Interviewer: The target is a VOC domain-containing protein from Actinomycetes: MADKTLDHVGMSVPDLDAAVAFFTGHFAAREVFRLPRVDGGAGRLGAPDDAAFALAMLDIGGARVELIQWWSPDAAGTPPRADLPGGTHLGIEVDDLPGALAALAAVPGVGVIGGPVTFEEGPTPGMSNAFVTTPWGGLIELLSWSS

The starting design is a 69-residue minibinder: MTRRQRRLARRLIRIARYFFRALGIPVEVVPDEDSPFVYAYFELGGQDIELRMNVEDVDYLDEKMRKAL

Computed backbone of the complex, before any changes:
């Protein structure tokens, strides 16, 4: 048994219901559990003490993503840029990359950043990928492998 | 809810009731026959909470609850 395992990765979202529907509708995510808005106790997570939060744990093909909506006082900002330190993205393997990309591009608020590109050389020969942004500015890499 | 899901739900209900009892928190735990979810209703800091849990994840939820005790 491994000494350490990744239990989940977290993602802050502006609207929990919409974000859950996005992943369940487009990525076959399964909602593992859902906690509605809880007031207080967020200080241990680095938020103001009187912030509230709600969360949902999702399973996508055996990997877990925790979506958290915050109600923080005085919060302002833009989504973190993926090309700056601390930036992140989700990599999600799909069977039909052109089809998945086309379906996502039709979703209101989704942006297509780039791709599809197929890599013939380098560390991942035979991989194709494309990048999209979620309606809340999160970055997702769609990828597939040649069969 | 399928017959298999009802079996998982009965297990999850037992697990959740034990967990909240061990924490000293009164709880009502009921299945939703029209979905794969079991709902736990309890009070935390004067606030009424509705936690829903997927029966398909009973093994994972069992592990997390046991570790929290």

How does it sit?

Designer: Its third strand runs along the target's strand from Arg30 to Leu35, with binder Arg52 and Asn54 pairing backbone to backbone with target Arg34 and Val32. At one end, binder Gln47 reaches the target loop from Arg37 to Asp39. At the other, the binder's loop residue Asp57 meets target Arg30, while its second helix faces target Asp7, Val32, Phe33 and Arg64. These structures, and every change in binding that follows, are computed and have not been checked by measurement.

Interviewer: Each mutant is compared with the best design so far, the reference. Would E50Q be a gain or a loss for binding?

Designer: Neither, by the prediction. Binder Glu50, on the third strand, only grazes target Arg34 and Pro36, and glutamine does the same. Its charge seems to matter little, and the reference stays.

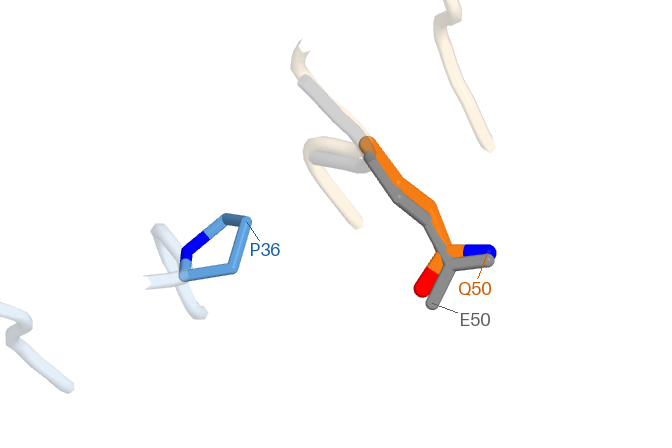
E50Q near target Pro36, with the old side chain in gray, the new one in orange and target residues in blue. The close-ups each come from a single predicted structure, whose polar contacts are dashed; the discussion ignores those that don't recur across predictions.

Interviewer: Does Q47P do anything to binding at all?

Designer: Yes, it is predicted to weaken it greatly. Binder Gln47 hydrogen-bonds to the backbone of target Arg37 and Asp39, and to the Asp39 side chain. Proline has no polar side chain and makes no lasting contact. Binder Ile49 also leaves target Pro36, and binder Leu61 leaves target Phe33, suggesting a wider disturbance.

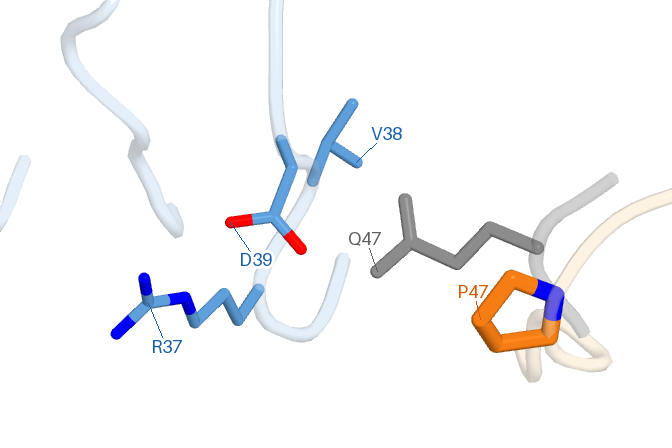
Q47P beside target Arg37, Val38 and Asp39.

Interviewer: Predict the consequence of N54S for target engagement.

Designer: Probably weaker engagement. Serine keeps the strand pairing and contact with target Val32, but loses asparagine's hydrogen bond to the target Glu31 backbone and its contact with Arg30. It is presumably too short. Binder Gln47 also loses its bond to the target Asp39 side chain, and binder Arg52 its packing against target Arg34.

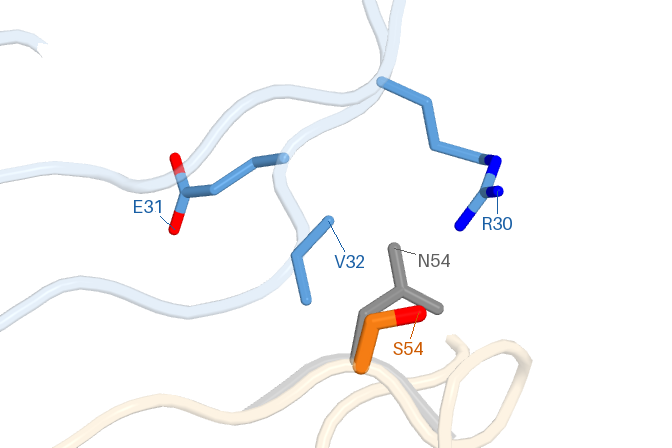
N54S with target Arg30, Glu31 and Val32.

Interviewer: Rank Q47F against the reference: which binds more strongly?

Designer: The reference, by a wide predicted margin. Phenylalanine rests against target Asp39 but cannot replace the binder glutamine's hydrogen bonds. Taken with proline, this suggests that the target loop needs a polar partner for its backbone.

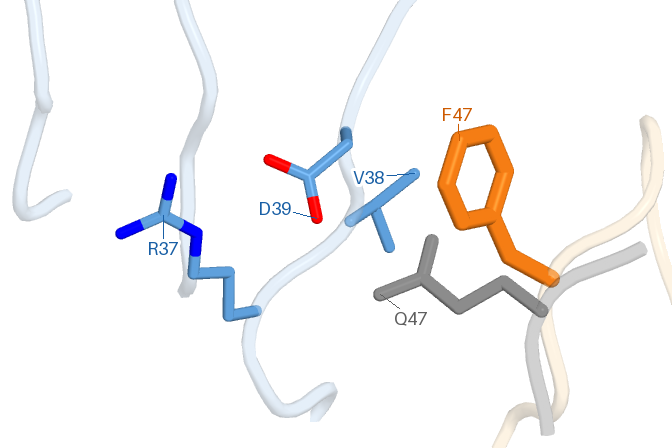
Q47F beside target Arg37, Val38 and Asp39.

Interviewer: Does D57Y leave the binder's affinity intact?

Designer: No, predicted affinity increases. Binder Asp57 forms a salt bridge with target Arg30 and touches Val32, but sits near the target's equally negative Asp59. Tyrosine lies against all three and hydrogen-bonds to Asp59. Turning repulsion into a bond, with broader packing, apparently outweighs losing the salt bridge and binder Asn54's contact with Arg30. This mutant becomes the reference.

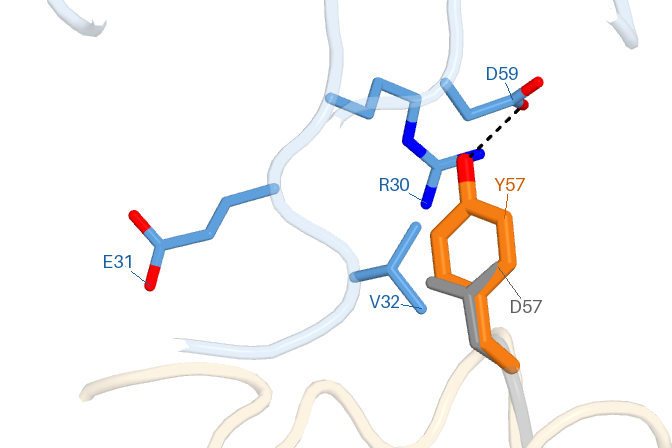
D57Y among target Arg30, Val32 and Asp59.

Interviewer: Would dropping Y60M from the panel mean missing a better binder?

Designer: No, predicted binding declines. Binder Tyr60, on the second helix, hydrogen-bonds to target Asp7 and nestles among Asp7, Val32 and Arg64. Methionine, with neither ring nor hydroxyl, keeps only Arg64. The binder's Lys64 also ends up near that arginine, placing like charges together.

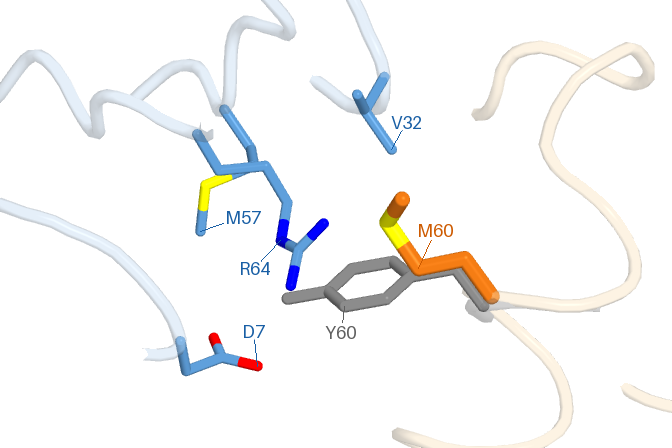
Y60M with target Asp7, Val32 and Arg64.

Interviewer: Would Y60K be a gain or a loss?

Designer: A large predicted loss. Lysine might in principle pair with target Asp7, but here it loses the binder tyrosine's contacts and sits near positive target Arg64. That repulsion may explain the size of the drop, despite a new contact between binder Lys64 and target Phe33.

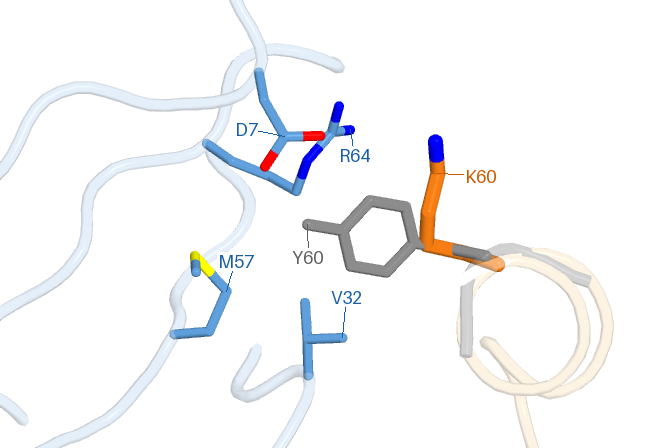
Y60K with target Asp7, Val32 and Arg64.

Interviewer: Does Y60F affect binding at all?

Designer: Yes, it weakens it in the prediction. The ring still meets target Val32 and Arg64, but both the hydrogen bond and the packing with target Asp7 disappear. Since only the hydroxyl is removed, that group appears to count in its own right.

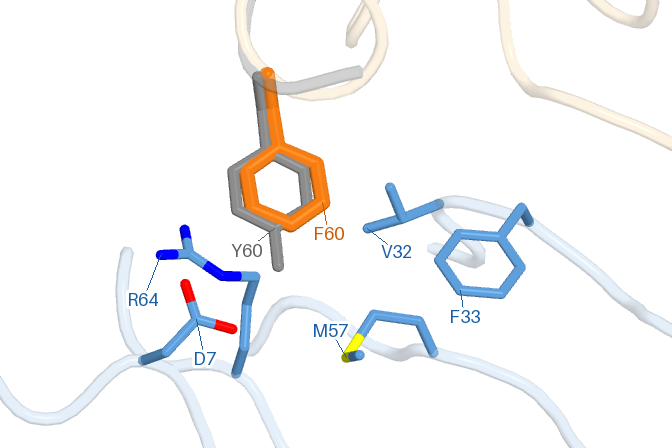
Y60F with target Asp7, Val32 and Arg64.

Interviewer: What would you predict for target engagement with L61F?

Designer: Probably no change. Binder Leu61, also on the second helix, touches target Phe33. Phenylalanine adds Val32, and binder Leu51 and Tyr60 now reach Phe33 too. However, Tyr60 loses its hold on target Asp7, and binder Lys64 approaches the like charge of target Arg64. The gains and losses may cancel, and leucine stays.

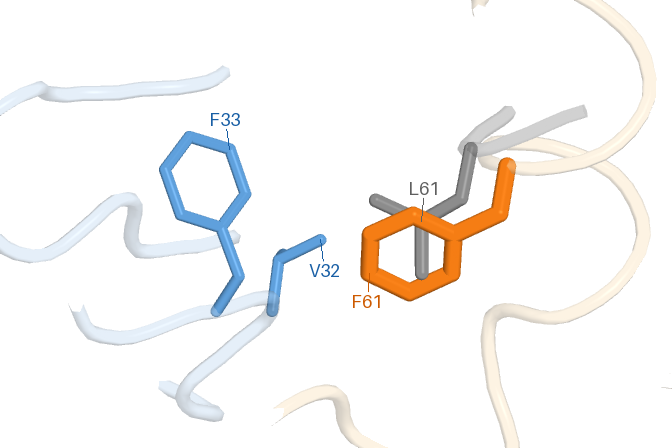
L61F against target Val32 and Phe33.

Interviewer: Which binds more strongly, E56P or the reference?

Designer: The reference is predicted to be far stronger, and the mutant cannot be placed reliably on the target. Binder Glu56 only brushes target Arg30, so its contacts don't explain this. Proline restricts the backbone and could distort the binder loop that presents Tyr57.

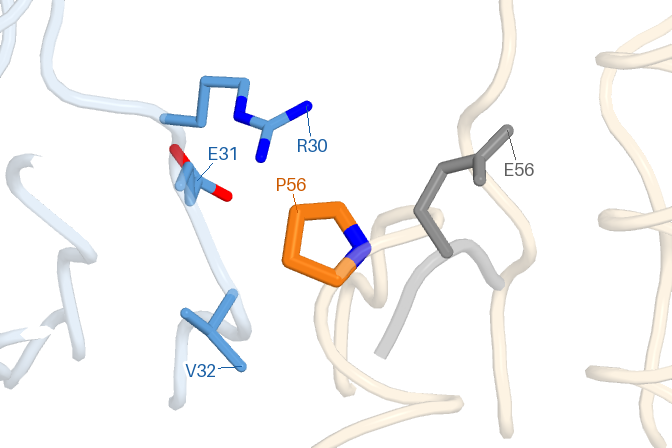
E56P near target Arg30, Glu31 and Val32.

Interviewer: Is affinity intact with L51F?

Designer: It actually rises in the prediction. Binder Leu51, on the third strand, contacts only target Leu35, whereas phenylalanine spans Phe33, Arg34 and Leu35. The larger ring probably covers this mostly hydrophobic patch better. Binder Gln47 gives up its bond to the target Asp39 side chain but keeps those to the loop's backbone. L51F joins D57Y in the reference.

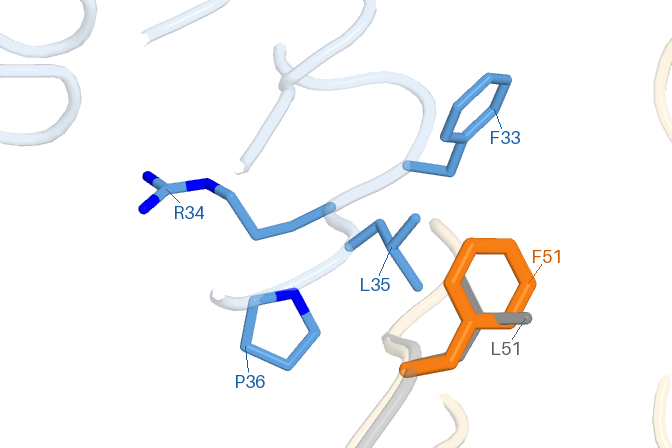
L51F along target Phe33, Arg34 and Leu35.

Interviewer: If N54Q were left off the panel, would a better binder be missed?

Designer: No, predicted binding falls sharply, and no dependable bound arrangement emerges. Binder Asn54 bonds to the backbone of target Glu31 and Val32 and lies against Val32. Glutamine carries the same amide one carbon farther out. With shorter serine also faring worse, the position seems to demand a precise reach.

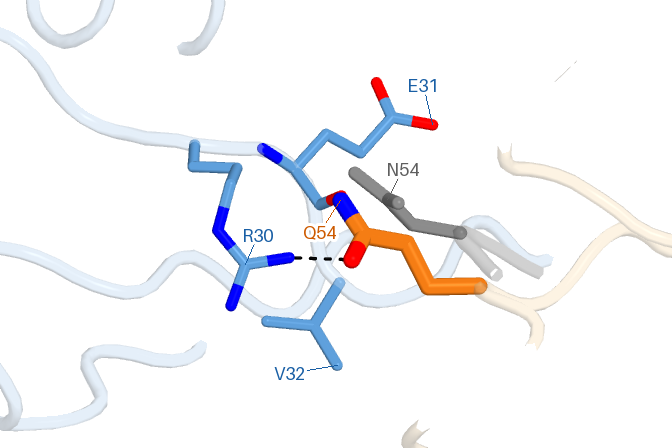
N54Q with target Arg30, Glu31 and Val32.

Interviewer: Is F51V a gain or a loss?

Designer: A predicted loss. Valine suits strands, but it loses the binder phenylalanine's contact with target Phe33 and only skims Arg34, Leu35 and Pro36. Together with leucine, it suggests that a hydrophobic side chain here also needs enough bulk.

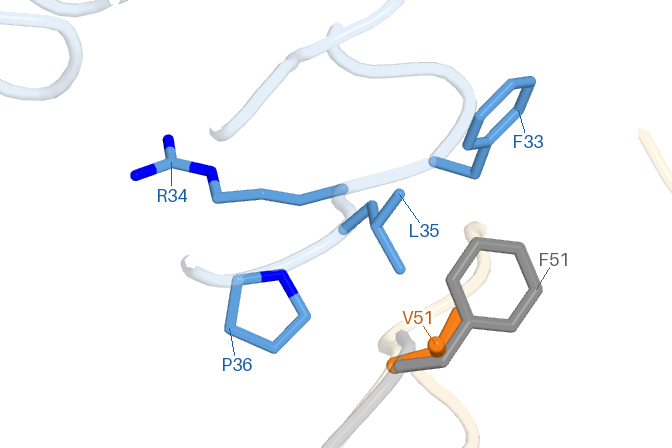
F51V along target Phe33, Arg34, Leu35 and Pro36.

Interviewer: Does Y57Q do anything to binding?

Designer: Yes, it is expected to weaken it severely. Glutamine keeps target Val32 but loses the binder tyrosine's contact with Arg30 and its hold on Asp59. Binder Arg52 also stops packing against target Arg34. Farther away, binder Leu44 and Gln47 settle against target Val38 and Asp39 respectively, apparently without compensating.

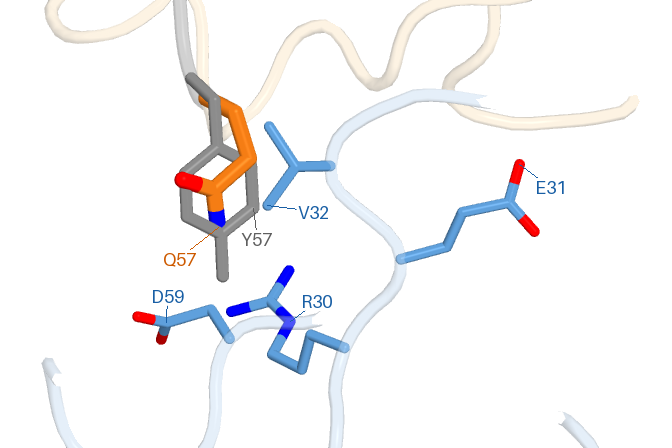
Y57Q among target Arg30, Val32 and Asp59.

Interviewer: Predict how Y57R changes target engagement.

Designer: Probably much weaker engagement. Arginine touches target Val32 and forms a salt bridge with Asp59, but brings its positive charge near target Arg30. This mirrors the original aspartate: either charge seems to attract one neighbor and repel the other. Binder Tyr60 also loses a hydrogen bond that it makes to target Arg64 in the current reference.

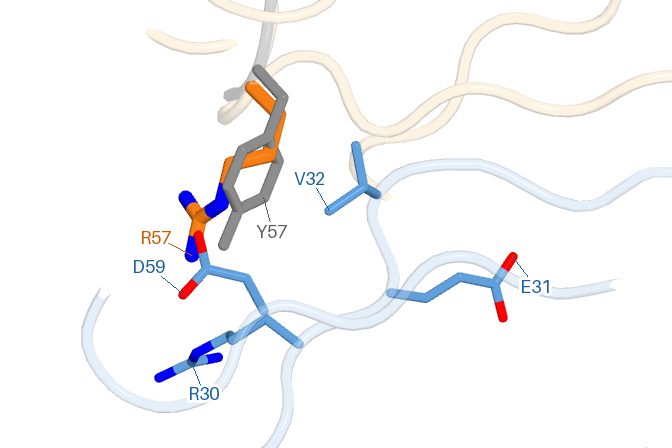
Y57R among target Arg30, Val32 and Asp59.

Interviewer: How does M53D rank against the reference?

Designer: The reference is predicted to bind far more strongly, and the mutant has no trustworthy placement. Binder Met53 makes only glancing contact with target Val32 and Phe33, so lost contacts explain little. A charge beside those hydrophobic residues may be costly, or aspartate, a poor strand former, may unsettle the binder's pairing strand.

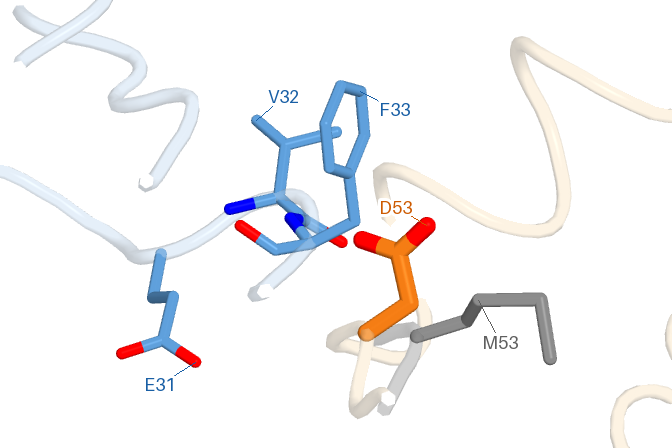
M53D, laid onto the earlier design's pose, near target Glu31, Val32 and Phe33.

Interviewer: Does R52L leave affinity intact?

Designer: No, computed affinity drops. Leucine keeps the backbone pairing and packing with target Arg34, removes the like charge beside it and adds contact with Pro36. But binder Arg52's salt bridge to target Glu31 is gone. The binder's Gln47, Ile49 and Tyr60 also lose contacts with target Arg37, Pro36 and Asp7 respectively. The salt bridge seems worth the nearby repulsion, perhaps by steadying the whole strand.

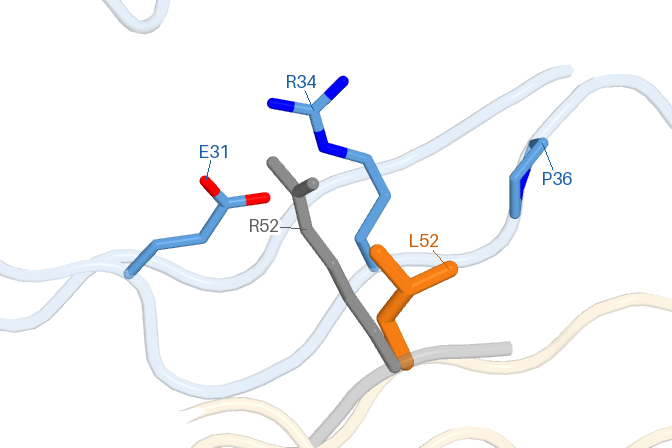
R52L with target Glu31, Arg34 and Pro36.

Interviewer: Would dropping Y57L mean missing a better binder?

Designer: No, predicted binding declines steeply. Leucine meets target Val32 and Phe33 but abandons Arg30 and Asp59. Binder Glu56 picks up a salt bridge with Arg30, yet binder Tyr60 loses its Val32 contact and Arg64 hydrogen bond, and binder Arg52 its packing against Arg34. Hydrophobicity alone seems insufficient here.

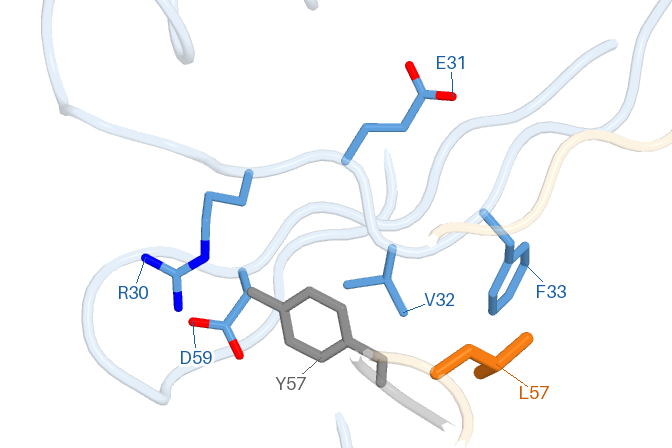
Y57L among target Arg30, Val32, Phe33 and Asp59.

Interviewer: Which design comes out best overall?

Designer: The one carrying L51F+D57Y, which is predicted to bind better than the start and has a confidently modelled interface: MTRRQRRLARRLIRIARYFFRALGIPVEVVPDEDSPFVYAYFELGGQDIEFRMNVEYVDYLDEKMRKAL

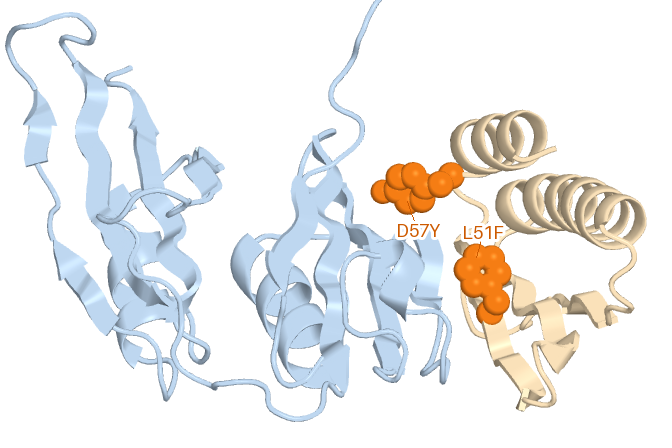
The final complex, with the target in pale blue, the binder in pale orange and the side chains changed by L51F+D57Y as orange spheres.

Interviewer: So what does this target want from a binder?

Designer: The predictions favor a strand paired with target Val32 and Arg34 and flanked by well-fitted side chains. On the binder, position 51 favors a large aromatic ring over target Phe33 to Leu35. Position 57 favors tyrosine, which spans target Arg30, Val32 and Asp59 without a charge and offers Asp59 a hydrogen bond. Position 60 favors tyrosine too, with its hydroxyl serving target Asp7. Binder Gln47 and Asn54 supply amides that reach the target's backbone, and binder Arg52 supplies a positive partner for target Glu31.

Binder positions 50 and 61 tolerate the conservative changes tried. The predictions argue against proline at 47 or 56, phenylalanine at 47, a small side chain at 51, aspartate at 53, a change of length at 54, and charged replacements for either tyrosine, since both sit between oppositely charged target residues.